Side-chain substitutions in a nanobody against a bacterial MIP18 family-like protein

A histidine on a helix sits at the center of this site, contacted by both CDR1 and CDR3 of the nanobody. It belongs to the target, a bacterial MIP18 family-like domain-containing protein. All structures and binding effects here are computed rather than measured.

Target sequence: MTTEKQGAGSNPRVLDALRQVVDPELGINIVDLGLVYDSDVRDGLVHVRMTMTTPACPMEELLMEMVHSAILRELPEARSVDVDLVWDPAWNPEMMSPAAKAQLGRT

Starting nanobody: EVQLVESGGGVVQPGGSLRLSCAASGFTFSRAIMYWYRQAAGIERELIAYIASAGNTYYVDSVKGRFTISRDNSENTMYLQMNSLRAEDTGLYYCARAEYDPDRRRLYSDLIDHWGQGTLVTVSS

Modelled complex:
Amino acid sequence: MTTEKQGAGSNPRVLDALRQVVDPELGINIVDLGLVYDSDVRDGLVHVRMTMTTPACPMEELLMEMVHSAILRELPEARSVDVDLVWDPAWNPEMMSPAAKAQLGRT
Amino acid sequence: EVQLVESGGGVVQPGGSLRLSCAASGFTFSRAIMYWYRQAAGIERELIAYIASAGNTYYVDSVKGRFTISRDNSENTMYLQMNSLRAEDTGLYYCARAEYDPDRRRLYSDLIDHWGQGTLVTVSS
Repeated sequence: MTTEKQGAGSNPRVLDALRQVVDPELGINIVDLGLVYDSDVRDGLVHVRMTMTTPACPMEELLMEMVHSAILRELPEARSVDVDLVWDPAWNPEMMSPAAKAQLGRT
Repeated sequence: EVQLVESGGGVVQPGGSLRLSCAASGFTFSRAIMYWYRQAAGIERELIAYIASAGNTYYVDSVKGRFTISRDNSENTMYLQMNSLRAEDTGLYYCARAEYDPDRRRLYSDLIDHWGQGTLVTVSS
């Protein structure tokens, strides 16, 4: 139905797929960690802008592959999938959802 | 410059087997995610399986347990072993790729109009 998701460029099917992608260091899905900045779908063209908790993470390629594959599993009709790793704005812990903050003991 | 060439299709009876190949060139195969799609007459092309660069695999339910995707990075070739073939497996089979660009920090697949001729699989009695 309708989504109540805040933030620009969100797409509910893409976000549902990305909730299946878990950061291997923190054990929390990347949507709840606030790592997904945009998730746009337009005429079958899927674009995701995401970040990492730290620059130069050795797991970036693996995490991006997990994101790309999760999108194609959820949206097999996609005509293109473009996953960009970006650093602006820099991620900070306040970007996490309330549930993720509670899980990690943050307030 | 990117080339993906499908082969190995043919005519088989129900219950038969075929092995498809996807020969790749023009990109770093070992760092790519590789996909198999199929298209039956009058139907949109559908994803059926993929294999990630690290070897993780995925199959749609209709082929799971019957099809096995694999890759040989030394030969730049992906394979699809198809067993227990059914009439509904008939169609043109295509491969596709997603490639990581470390300079751009971008993982991209283009599934628009960049398909080869495919390889035809016909399952009929």

Numbering runs sequentially along each chain, without an antibody scheme. The histidine is target H68, and its helix also presents the acidic E60, E61 and E65, followed by S69, L72 and R73. Alongside runs the target strand from S80 to L85, which pairs with CDR3 through backbone hydrogen bonds. Each round makes one substitution in the current lead, initially the starting nanobody.

1. The binder bearing I112→P in CDR3 is predicted to engage the target far less tightly than the current lead does. Isoleucine rests against target R79 and shares a backbone hydrogen bond with it, whereas the variant has no reliable pose. Proline lacks an amide hydrogen and restricts the backbone, either of which could disturb this stretch.

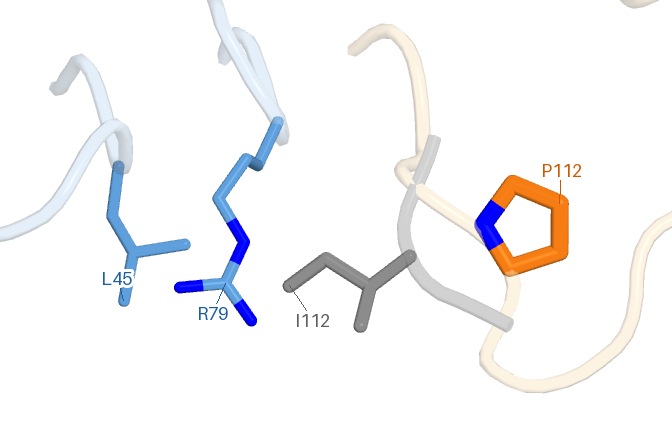
I112→P overlaid on the earlier pose, with the old side chain gray, the new one orange, and target L45 and R79 blue. These views use one predicted model apiece and draw its polar contacts as dashes; the discussion ignores those that don't recur across predictions.

2. R31→Y in CDR1 is computed to be unfavorable for binding. Arginine forms a salt bridge with target E61, while tyrosine finds no lasting partner. Binder R105 gains contact with target W87, but that apparently does not repay the lost charge pair.

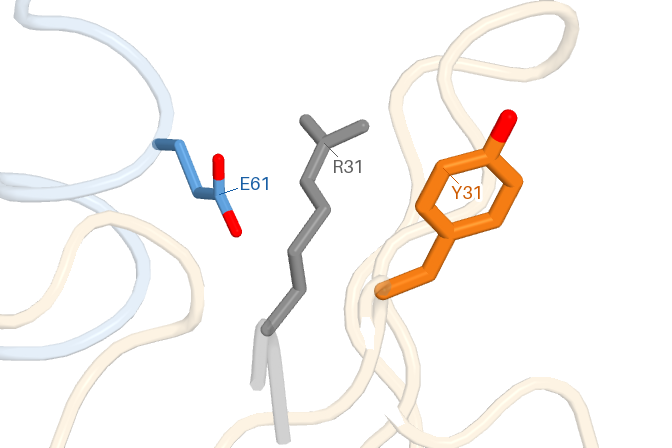
R31→Y beside target E61.

3. Judged against the current lead, R106→H in CDR3 confers diminished predicted binding. Arginine lies against target D82 in a salt bridge. The shorter, mostly neutral histidine instead hydrogen-bonds to target R42 as the pose shifts, seemingly a poor exchange.

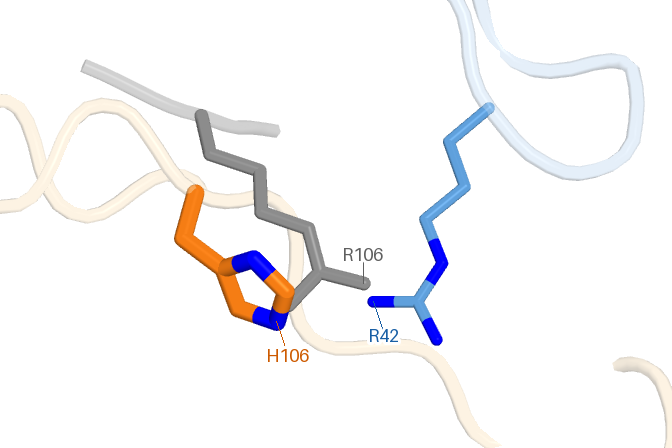
R106→H near target R42, with the old binder overlaid on the new pose.

4. With A98→Y in CDR3, the modelled complex seems far more loosely bound. The alanine methyl sits against target H68, and the variant cannot be placed with confidence. There is probably no room for an aromatic ring here.

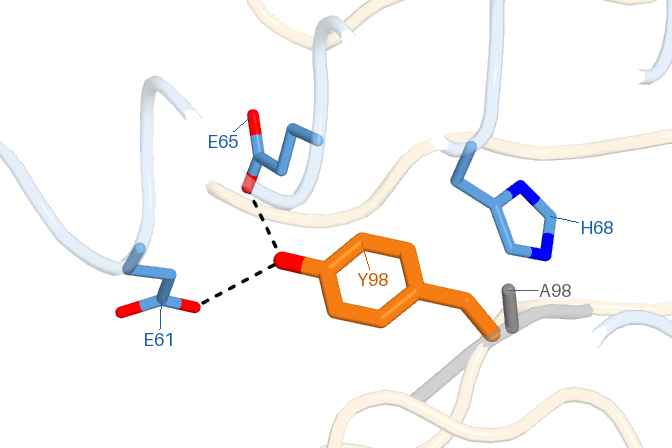
A98→Y with target E61, E65 and H68.

5. Predicted binding under D110→K in CDR3 is severely impaired. Aspartate only grazes target R79 and S80, yet the variant has no dependable pose, so direct contacts do not explain the loss. A positive charge near R79, or a changed loop shape, might be responsible.

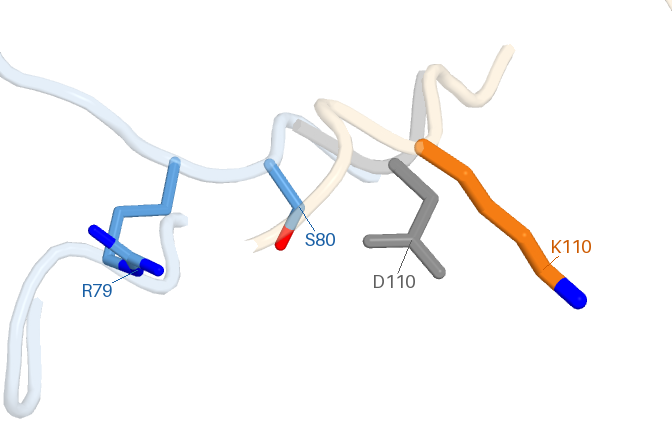
D110→K beside target R79 and S80.

6. For the L111→W variant in CDR3, the expected strength of binding shrinks sharply. Leucine leans on target R79 and makes a backbone hydrogen bond to it. No convincing arrangement emerges with tryptophan, whose bulk may keep the backbones apart.

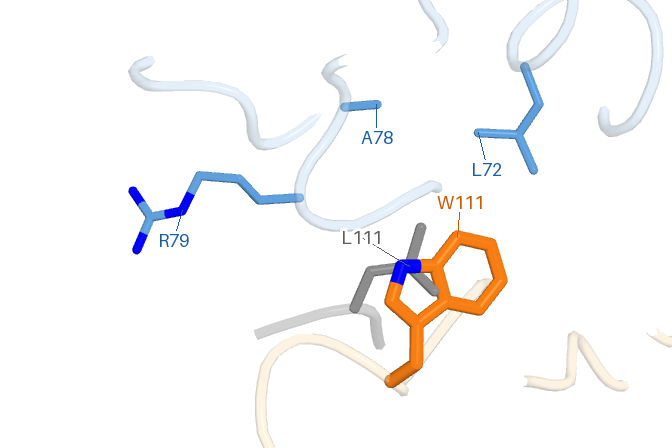
L111→W overlaid on the earlier pose, with target L72, A78 and R79.

7. The binder bearing Y50→R in CDR2 is predicted to hold the target far less tightly than the current lead does. Tyrosine covers target S69 and R73 and hydrogen-bonds to the latter. The variant's placement is uncertain, plausibly because it loses the ring and brings two positive charges together.

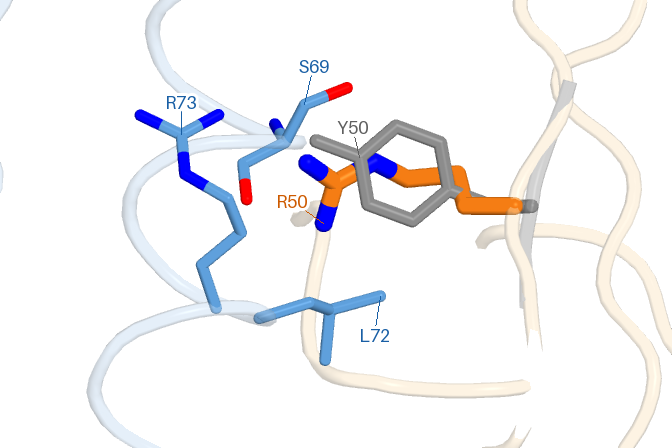
Y50→R overlaid on the earlier pose, with target S69, L72 and R73.

8. Y108→L in CDR3 is computed to be strongly unfavorable. Tyrosine lies across target S80 and D82, and with leucine the binder finds no well-defined position. A flat ring with a polar tip probably suits this polar strand surface better than a branched hydrocarbon.

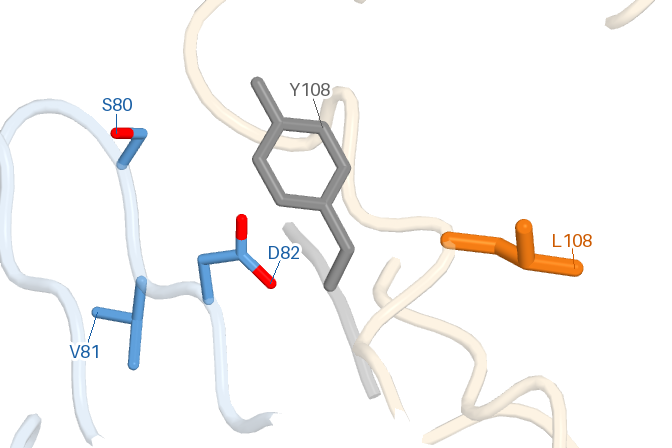
Y108→L overlaid on the earlier pose, with target S80, V81 and D82.

9. Judged against the current lead, I33→V in CDR1 confers improved predicted binding. Both side chains contact target E65, but binder Y35 now gains a hydrogen bond to target S69. Trimming one carbon may let CDR1 settle better against the helix. This variant becomes the current lead.

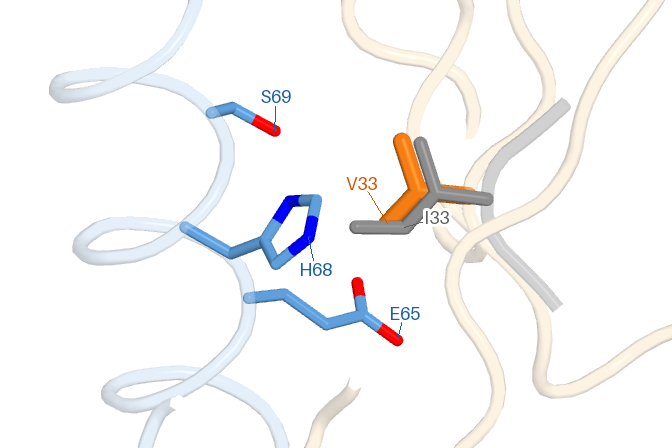
I33→V with target E65, H68 and S69.

10. With Y35→A in CDR1, the modelled complex seems more loosely bound. Tyrosine hydrogen-bonds to target H68 and S69 and nestles against H68 and L72; alanine keeps none of this, the likely cause. Binder S53 also loses its backbone hydrogen bond to target E65, while binder R106 trades packing against target D82 for a salt bridge with D84.

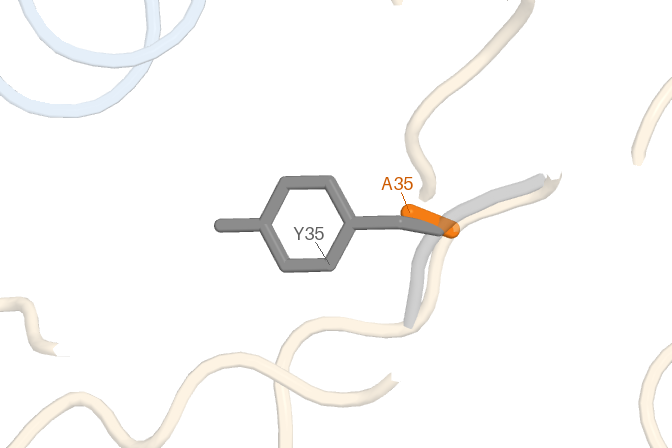
Y35→A, with the old binder overlaid on the new pose.

11. Predicted binding under A52→L in CDR2 is improved. Alanine scarcely reaches target E65, whereas leucine packs against it, and binder Y100 adds packing against target E60. Leucine probably fills spare space beside the glutamate's nonpolar stem. It joins V33 in the current lead.

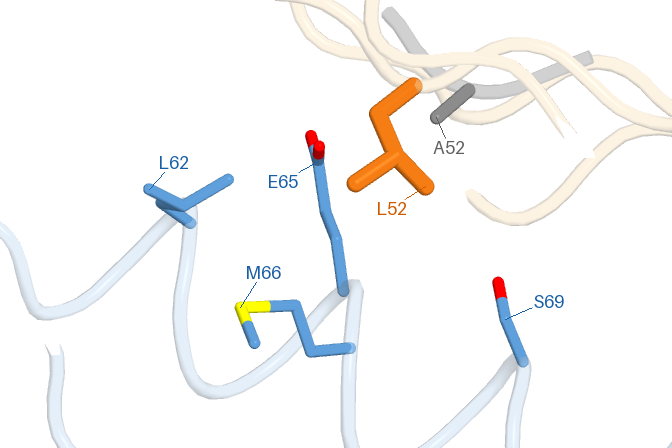
A52→L with target L62, E65, M66 and S69.

12. For the R106→E variant, the expected strength of binding falls steeply. The arginine that pairs with target D82 gives way to a like charge, and no trustworthy pose remains. Together with the milder loss for histidine, this suggests that the position needs a positive charge.

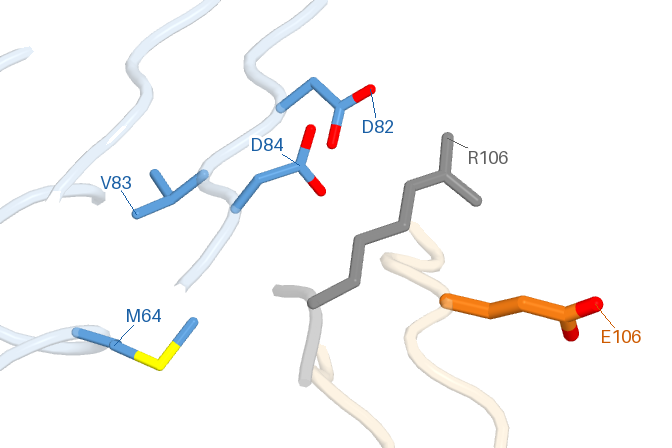
R106→E overlaid on the earlier pose, with target M64, D82, V83 and D84.

13. The binder bearing L52→K is predicted to engage the target far less tightly than the current lead does. Despite its complementary charge, lysine only brushes target E65, where leucine packs. Binder Y35, framework L47 and Y50 also lose their packing against target S69, L72 and R73, respectively. Nonpolar fit appears to matter more here than charge.

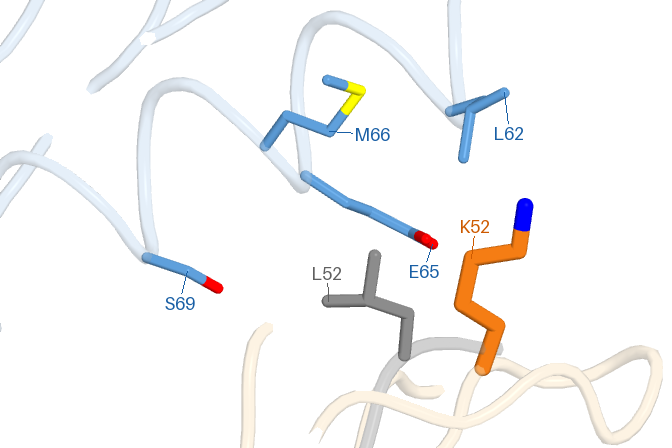
L52→K with target L62, E65, M66 and S69.

14. L107→I in CDR3 is computed to be favorable. Isoleucine keeps the contacts with target M64, E65 and H68 and the backbone hydrogen bond to V83, and now packs against V83 too. Binder R105 gains contact with target W87, although binder Y35 loses its hydrogen bond to S69. Branching nearer the backbone seems to suit the space between helix and strand, and I107 is carried forward.

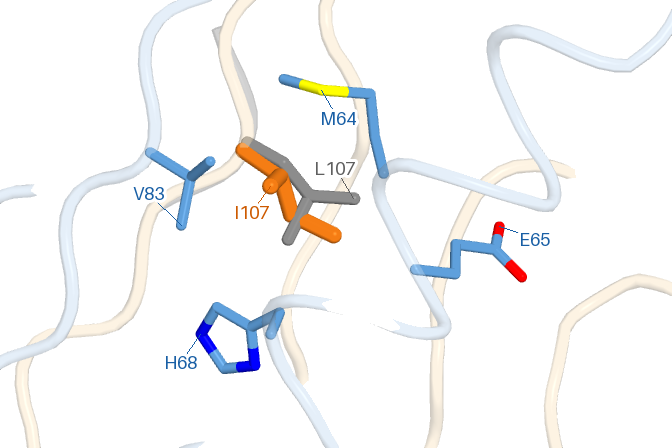
L107→I among target M64, E65, H68 and V83.

15. Judged against the current lead, I112→M confers essentially no change in predicted binding. Isoleucine by now only rests against target R79, without the earlier backbone hydrogen bond, and methionine does likewise. The position apparently accepts a flexible hydrophobic residue more readily than proline. The lead keeps I112.

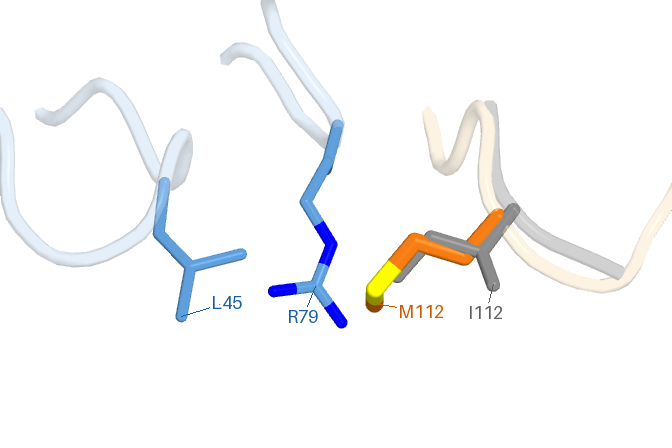
I112→M beside target L45 and R79.

16. With I107→Y, the modelled complex seems far more loosely bound. Tyrosine retains the helix contacts and the backbone bond to target V83, but no longer packs against V83. Binder Y35 regains its hydrogen bond to target S69, yet Y35, Y50 and Y100 lose packing against target S69, R73 and E60, respectively. The larger ring may wedge the surfaces apart.

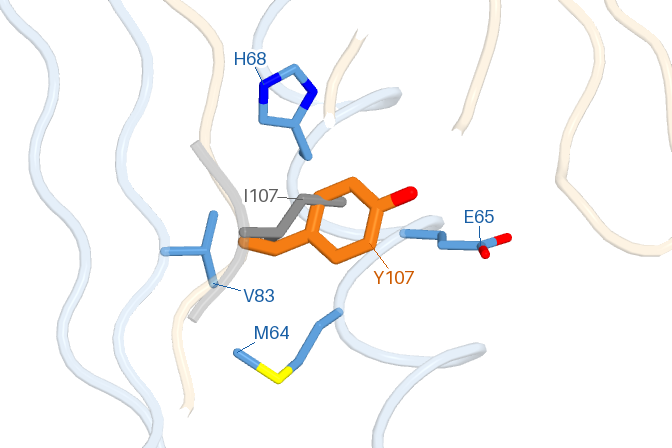
I107→Y among target M64, E65, H68 and V83.

17. Predicted binding under R104→T in CDR3 is roughly preserved. Neither residue makes a persistent contact with the target, which probably explains why this arginine can be spared. The lead keeps R104.

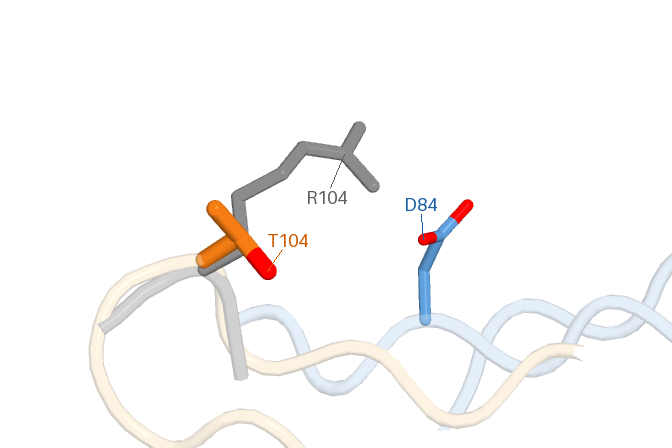
R104→T near target D84.

The best design carries I33→V, A52→L and L107→I. It is predicted to bind far better than the starting nanobody, and its interface is modelled with confidence.

Final sequence: EVQLVESGGGVVQPGGSLRLSCAASGFTFSRAVMYWYRQAAGIERELIAYILSAGNTYYVDSVKGRFTISRDNSENTMYLQMNSLRAEDTGLYYCARAEYDPDRRRIYSDLIDHWGQGTLVTVSS

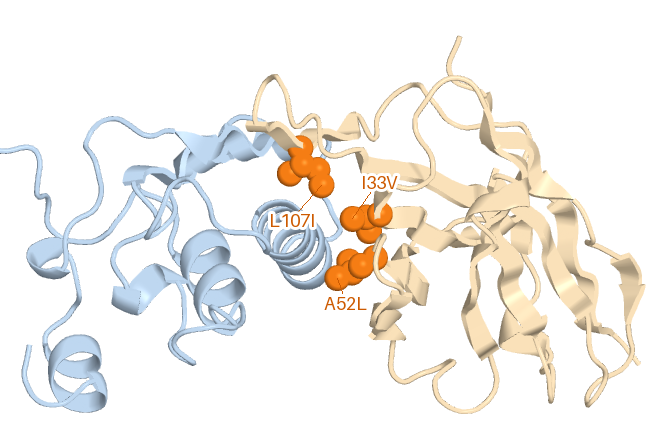
The final complex, with the target pale blue, the binder pale orange, and the side chains that differ from the start as orange spheres.

Along the target strand, the predictions favor a CDR3 that keeps its backbone hydrogen bonds to target R79, V81, V83 and L85. On the binder, they favor arginine at 106 to meet target D82, isoleucine at 107 between helix and strand, tyrosine at 108, aspartate at 110 and leucine at 111. Position 112 accepts isoleucine or methionine, and 104 arginine or threonine.

Along the helix, they favor binder R31 opposite target E61, the nonpolar V33 and L52 against target E65, a small residue at 98 beside target H68, and tyrosines at 35 and 50 that both pack and hydrogen-bond. They argue against large rings at binder 98, 107 and 111, proline at 112, positive charges at 50, 52 and 110, and giving up the salt bridges at 31 and 106. The predicted gains come from modest adjustments of aliphatic size and shape that leave those charge pairs in place.